# Nanobody variants against a PTS EIIB type-3 domain

The target is a PTS EIIB type-3 domain-containing protein from Bacillota.

Target sequence: MAQLKIALFCSGGMSSSLAGANMQKVFDKEGKDVQVDAYDLGMVDEVGDEVDVIMLAPQISWDYDAVKKSFPDKKVIKLTMQEFGSMSGQVLIDRLTKEGIEYE

Starting nanobody (both chains are numbered sequentially): EVQLLESGGGEVQPGGSLRLSCAASGFTVGRSVMSWYRQAPGKQREWVSTILEYGSIAYAESVKGRFTISRDNAKNTLYLQMSSLRAEDTAVYYCATMDPLSGGRTAEFKEYWGQGTLVTVKP

Predicted starting complex, target first:
């Protein structure tokens, strides 16, 4: 089972769910076996070990170094406000490609 | 029923300013992801700016430093203040929002768009 699992963390609200849903739409349309779910940051200790990629919205107080220390074996990405603010699934997926993350 | 109505477009000289308004009904602007898009003749619709439900703001690189998105929650209205306008800013400008149909992780979102307001920057 080679499904890539992505957790998107935000301080909550519609924007994280919308961003995650938009990523999922692009993956599904292209037939990729990737699961994207959005969570509040408070869930990171519960979810972080269960996913392959941790994506952090730019608004959360934790930085990349703090999360990477907690999950050294996971790919951790902190999104820029430019990337997150467009709500574009493709922009967020392009960030995965820039980080060298492969999926299918 | 969700409705969005843009206004404030018009003709302007290069370097000029305009303020666009988007009056919203059927939902609360201050709790929503609100965006401006634009479409120039013969081009695809392009993203301009977004204000998130908790107030954070992003801009397309082509408008950064010249355009300002804002909202007035008491009037349930979204704004786009445009300054230093250039010919390439000529377009129909649309406000937009996305509303969850069911909520949750597998939420589908319905897109709502206004009719648009034309901005023409004279040569």
């Amino acid at each position: 089972m080679a499904q890539l699992k992505i957790a998107l963390f935000c301080s909550g609200g519609m924007s994280s769910s919308l961003a995650g849903a938009n990523m999922q739409k692009v993956f599904d349309k292209e037939g990729k076996d990737v699961q994207v779910d959005a969570y509040d940051l408070g869930m990171v200790d519960e979810v972080g070990d269960e996913v392959d990629v941790i994506m952090l919205a730019p608004q959360i107080s934790w930085d990349y170094d703090a999360v990477k220390k907690s999950f050294p074996d996971k790919k951790v990405i902190k999104l820029t406000m430019q990337e997150f603010g467009s709500m574009s699934g493709q922009v967020l997926i392009d960030r995965l490609t820039k980080e060298g993350i492969e999926y299918e | 029923e969700v409705q969005l109505l843009e206004s404030g477009g018009g003709e302007v000289q290069p370097g000029g300013s305009l303020r666009l308004s988007c009056a919203a009904s059927g939902f609360t602007v201050g709790r929503s992801v609100m965006s401006w898009y634009r479409q120039a003749p013969g081009k695809q619709r392009e993203w301009v700016s977004t204000i998130l439900e908790y107030g954070s703001i992003a801009y397309a690189e082509s408008v950064k430093g010249r355009f300002t998105i804002s909202r007035d929650n008491a009037k349930n209205t979204l704004y786009l203040q445009m300054s230093s306008l250039r010919a390439e800013d000529t377009a129909v400008y649309y406000c937009a929002t996305m509303d969850p149909l069911s909520g949750g992780r597998t939420a589908e979102f319905k897109e709502y768009w206004g009719q648009g307001t034309l901005v023409t920057v004279k040569p």

Binding has not been measured; every structure and outcome here is a computed prediction.

## Side chains of CDR2 and CDR3

What does Y59S, in the binder's CDR2, do to the starting design? It leaves predicted affinity about the same, so the start remains the incumbent, the best design so far. The start cannot be placed reliably on the target, whereas in this variant Ser59 hydrogen-bonds to target Gln82. That bond uses the backbone, so it need not reflect any preference for serine.

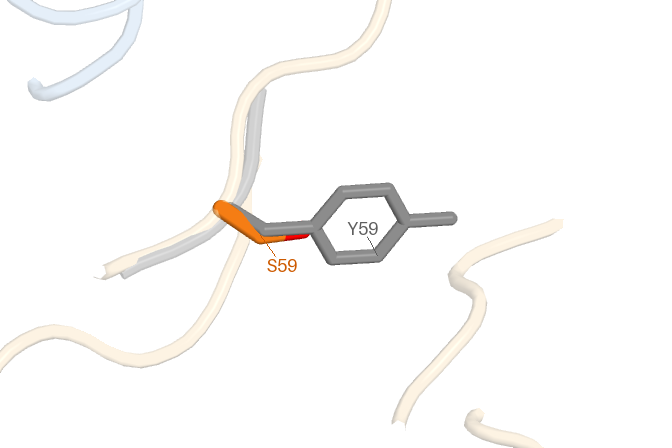
Y59S is shown with the old side chain gray and the new one orange; target residues, blue in close-ups, are too distant to appear here. Each close-up shows one of several predicted models, with close polar atoms joined by dashes; the description keeps to bonds found in a majority of the models.

How does M98R fare in CDR3? The calculation disfavors it. A flexible, nonpolar side chain gives way to a positively charged one that is costly to bury, but neither version has a dependable pose in which to check that explanation.

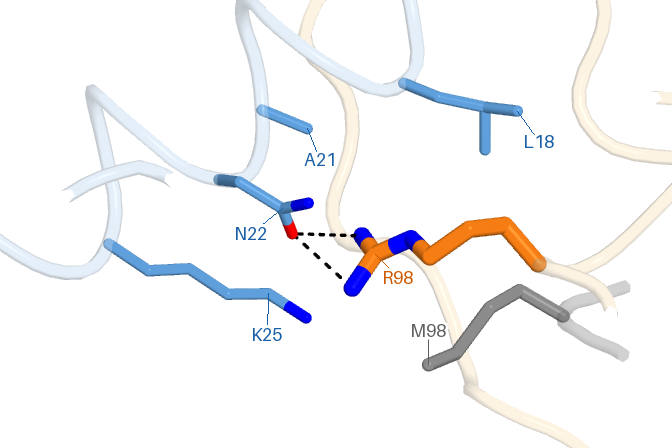
M98R is shown with target Leu18, Ala21, Asn22 and Lys25.

What happens when F109D puts an acid in CDR3? Affinity is expected to fall. The binder's placement is uncertain before and after, so the idea that this position needs a hydrophobic side chain is only an inference from the chemistry.

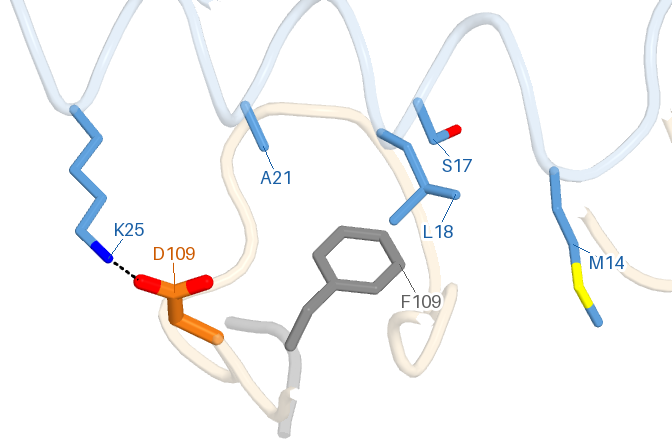
F109D appears beside target Met14, Ser17, Leu18, Ala21 and Lys25.

And if E53I takes an acid out of CDR2? This change is expected to reduce affinity. Isoleucine cannot accept hydrogen bonds through its side chain as glutamate does, which may matter, although neither model settles on a binding position.

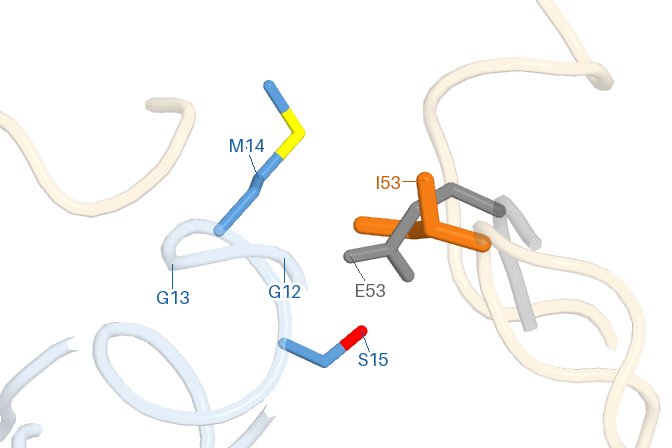
E53I is shown with target Gly12, Gly13, Met14 and Ser15.

What about Y54N, one residue along? It is disfavored relative to the incumbent. A large aromatic ring becomes a small neutral amide, and there are no trustworthy contacts on either side to explain the result.

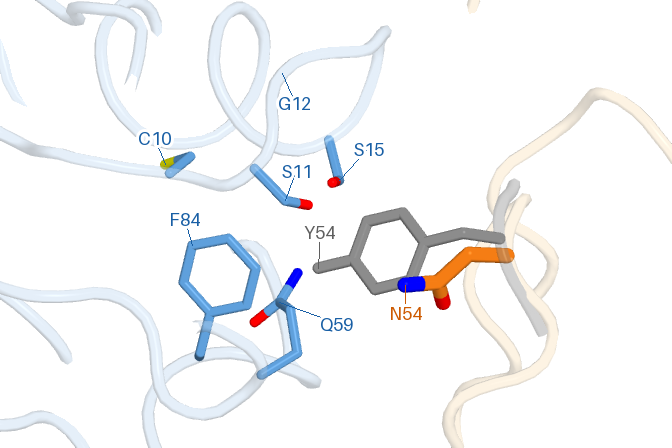
Y54N appears among target residues including Ser11, Ser15, Gln59 and Phe84.

Back in CDR3, how does F109S compare with the incumbent? Predicted affinity drops, and the pose remains unresolved. Since neutral serine and charged aspartate both lose to phenylalanine, the loss of nonpolar surface is a likelier common cause than charge.

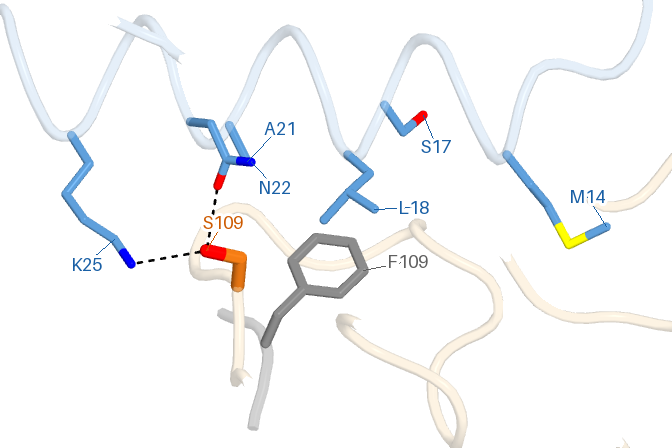
F109S is shown with target residues including Ser17, Leu18, Ala21 and Asn22.

What is the effect of L52N in CDR2? The calculation favors the incumbent's leucine. Asparagine is similar in size but polar, which suggests that hydrophobic character counts here, though neither version docks convincingly enough to show why.

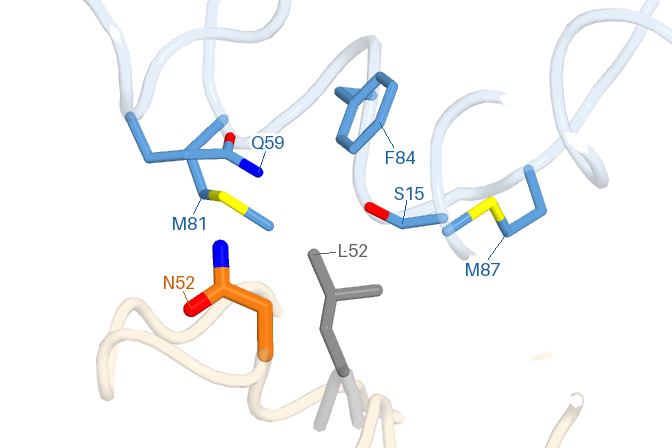
L52N is drawn with target Ser15, Gln59, Met81, Phe84 and Met87.

Does removing a CDR2 hydroxyl with Y59F matter? Expected affinity is essentially unchanged, and Tyr59 stays. The incumbent offers no reliable contacts for comparison, and Phe59 only grazes target Gln82. With tyrosine, serine and phenylalanine all ranking alike, this side chain seems to contribute little.

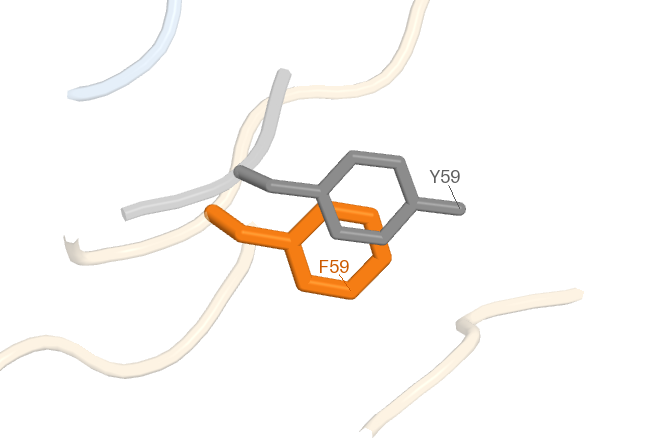
Y59F is shown with no target residue near enough to draw.

What comes of adding a ring to CDR2 with S56Y? The change is expected to reduce affinity, so the starting design is still the incumbent. Tyrosine may be too bulky for this spot, but that is a guess, because both poses are uncertain.

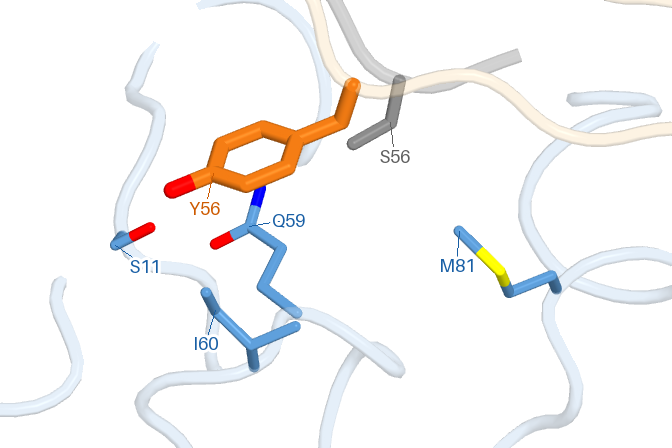
S56Y appears with target Ser11, Gln59, Ile60 and Met81.

## Binder positions 53 and 54

How does the CDR2 change Y54D fare? It is expected to enhance affinity, and the variant becomes the incumbent. With Tyr54 the binder has no settled placement; with Asp54 it has one, in which the new residue lightly brushes target Ser11 and Gln59. Asparagine has nearly the same shape and is disfavored, so the benefit plausibly comes from the carboxylate and not just from smaller size. Such faint contacts do not fully explain it.

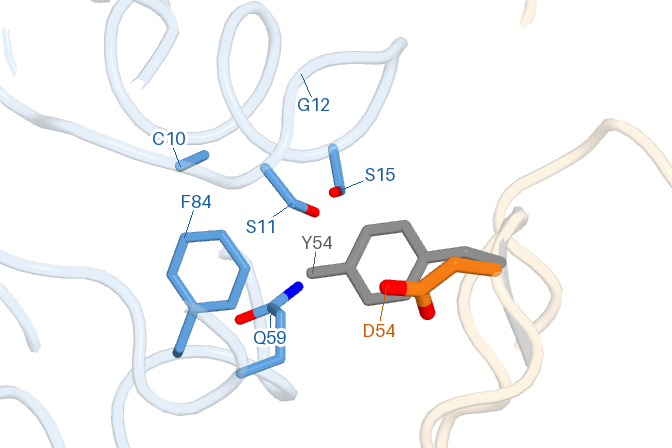
Y54D is shown among target residues including Ser11, Ser15, Gln59 and Phe84.

With Asp54 in place, what does the neighboring charge reversal E53R do? The calculation strongly disfavors it. In the incumbent, Glu53 rests against target Met14 and Ser15, hydrogen-bonds to the backbone of both, and makes a further hydrogen bond to Ser15. With Arg53, the binder no longer has a reliable pose. These target residues lie at the start of a helix, where exposed backbone NH groups typically welcome a negative hydrogen-bond acceptor. Arginine, a positive donor, is probably a poor match for them.

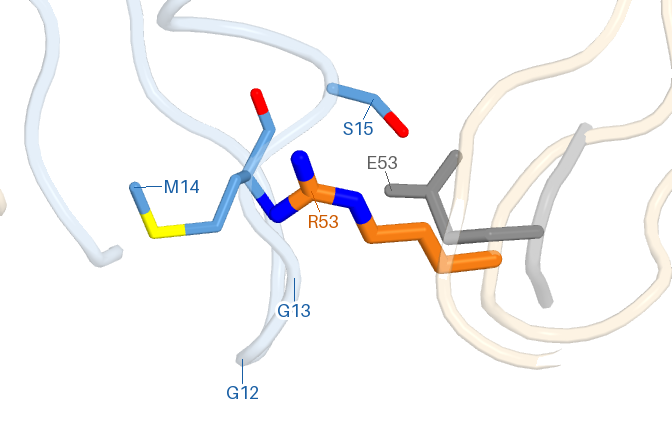
E53R is drawn beside target Gly12, Gly13, Met14 and Ser15.

## Against the target's helices

What does the calculation make of F109V in CDR3? It favors the change, which joins Y54D in the incumbent. Val109 lies against target Leu18, just as Phe109 does. The new contacts arise elsewhere: binder Val33 meets target Met14, and binder Pro100 meets target Ser17 and Leu18. Valine retains the nonpolar character that aspartate and serine lack, and its smaller size may let the surrounding loops settle closer to the helix.

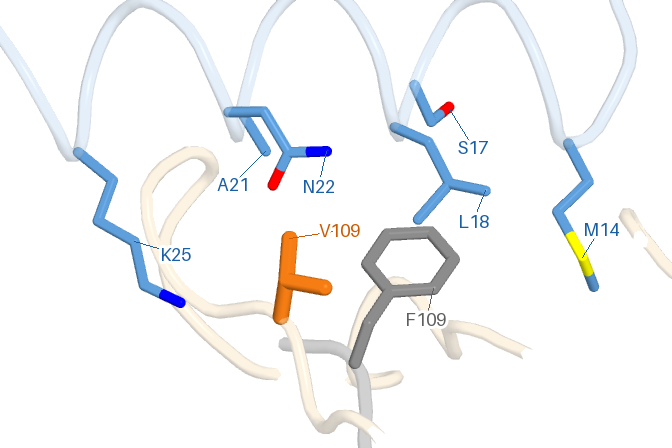
F109V appears with target residues including Met14, Ser17, Leu18 and Ala21.

What about a valine in CDR2, through L52V? This is expected to reduce affinity, and Leu52 is kept. Leucine touches target Ser15 and Phe84, while valine keeps Ser15 and trades Phe84 for Met81. Binder Val33 gains target Met87, but Trp47 in the binder's framework loses target Gln82. Taken with the L52N round, this suggests that the position needs both a nonpolar side chain and enough length to reach the target's Phe84.

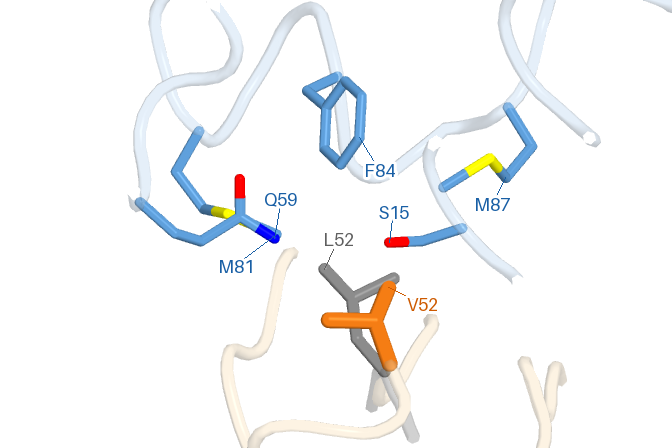
L52V is shown with target Ser15, Gln59, Met81, Phe84 and Met87.

How does CDR3 respond to P100L? Predicted affinity rises, and the change is carried forward. Pro100 contacts target Met14, Ser17 and Leu18, whereas Leu100 contacts only the latter two. Binder Met98 now reaches target Met87, while binder Val33 and Ala107 lose target Met14 and Gln24, respectively. The gain therefore does not seem to come from a broader interface. Releasing proline's backbone constraint may let the loop fit better, though the contacts alone do not establish this.

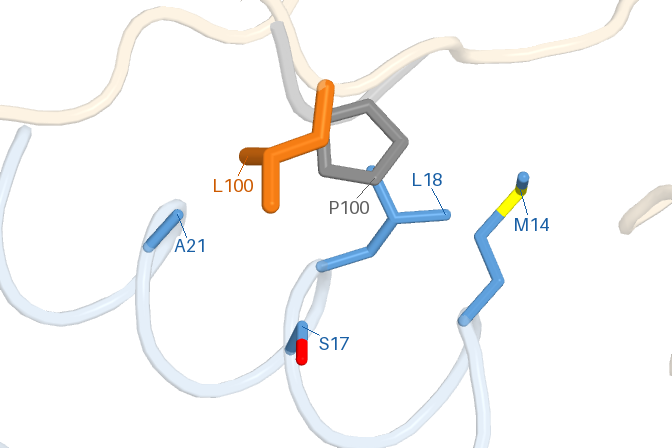
P100L is drawn with target Met14, Ser17, Leu18 and Ala21.

## Around target Ala21 and Met14

What does the much larger side chain of A107W do in CDR3? The calculation is about indifferent, so the incumbent stands. Ala107 only skims target Ala21, and Trp107 finds no lasting partner on the target. The added hydrophobic surface presumably has nothing there to rest against.

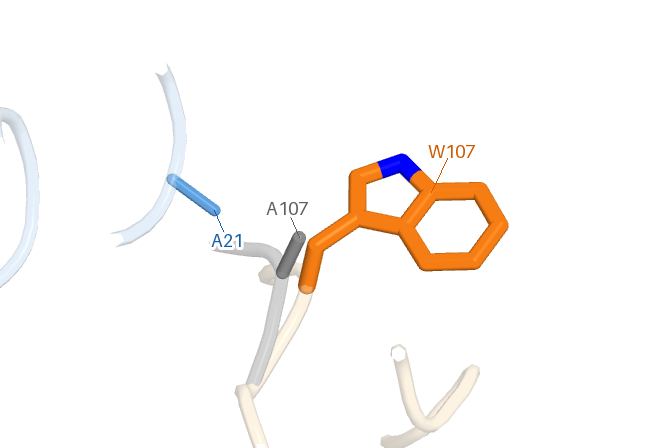
A107W is shown beside target Ala21.

What follows from R31N in CDR1? Affinity is expected to decrease, so Arg31 remains. Arginine makes marginal contact with target Met14, and the shorter, neutral asparagine makes no consistent contact at all. So small a difference does not readily account for the outcome.

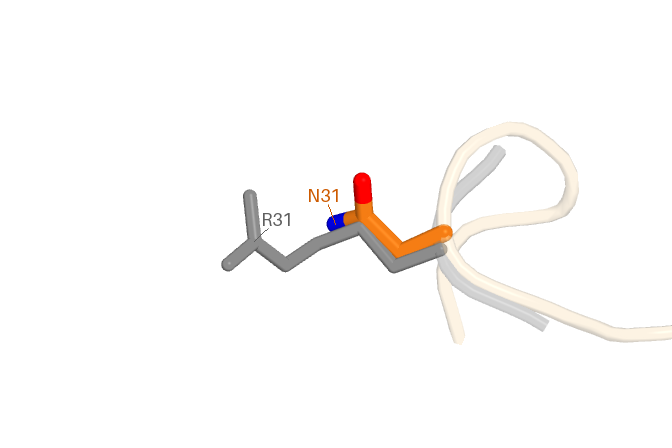
R31N is shown without target residues, as none lies close enough.

How does E53M, in CDR2, compare with the incumbent? It is expected to reduce affinity sharply and is not kept. Met53 still lies against target Met14, but it loses the packing with Ser15 and all of glutamate's hydrogen bonds to that pair. Binder Val33 and Leu52 also part from target Ser15. Methionine has roughly glutamate's reach, so the carboxylate appears to be what matters, a reading that also fits isoleucine and arginine.

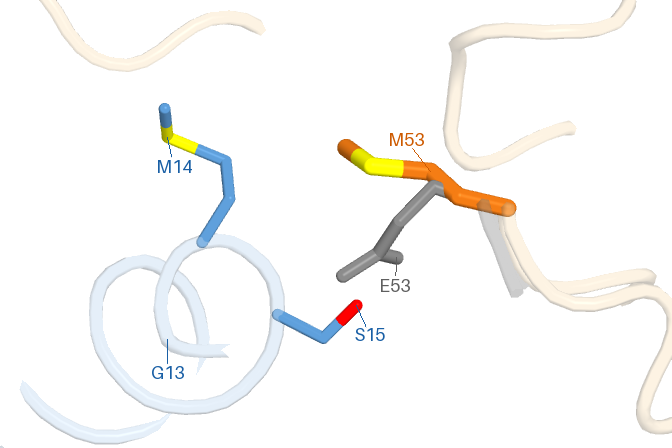
E53M appears with target Gly13, Met14 and Ser15.

## The whole interface

The best design overall combines Y54D, F109V and P100L. The calculation favors it over the start by a wide margin and models its interface with confidence.

Final sequence: EVQLLESGGGEVQPGGSLRLSCAASGFTVGRSVMSWYRQAPGKQREWVSTILEDGSIAYAESVKGRFTISRDNAKNTLYLQMSSLRAEDTAVYYCATMDLLSGGRTAEVKEYWGQGTLVTVKP

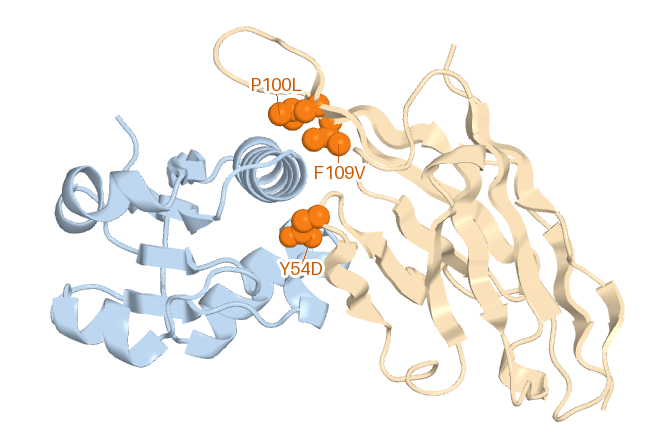
The final complex is shown with the target pale blue, the binder pale orange and the side chains that differ from the start as orange spheres.

The predictions favor a binder with two acidic side chains in CDR2. Glu53 has the clearest role, hydrogen-bonding to target Met14 and Ser15 at the start of their helix. Asp54, which hydrogen-bonds to target Gln59 in the final model, is preferred to tyrosine, while asparagine is not.

Around these acids, the predictions favor medium-sized nonpolar side chains. Binder Val33, Met98, Leu100 and Val109 gather on target Leu18, and Met98 also reaches target Met87. Binder Leu52 spans target Ser15, Met81 and Phe84.

The target's stretch from Met81 to Ser86 supplies the rest of the modelled interface. Binder Ser56 and Ala58 sit against its Met81, and the backbone of binder Tyr59 hydrogen-bonds to its Gln82. From the framework, Trp47 covers target Gln82, Gly85 and Ser86, and Thr50 hydrogen-bonds to the backbone of target Gly85. Binder positions 33, 47, 50 and 58 are never varied, so their roles rest on the structure alone.

The predictions weigh most heavily against replacing Glu53. They also disfavor polar or charged residues at binder positions 52, 98 and 109, a shorter side chain at 52, tyrosine at 56 and asparagine at 31. The changes tried at 59 and 107 make little predicted difference. What this target appears to reward is a carboxylate at the start of its helix, a second near its Gln59, and well-fitted hydrophobic packing on its Leu18 and Phe84.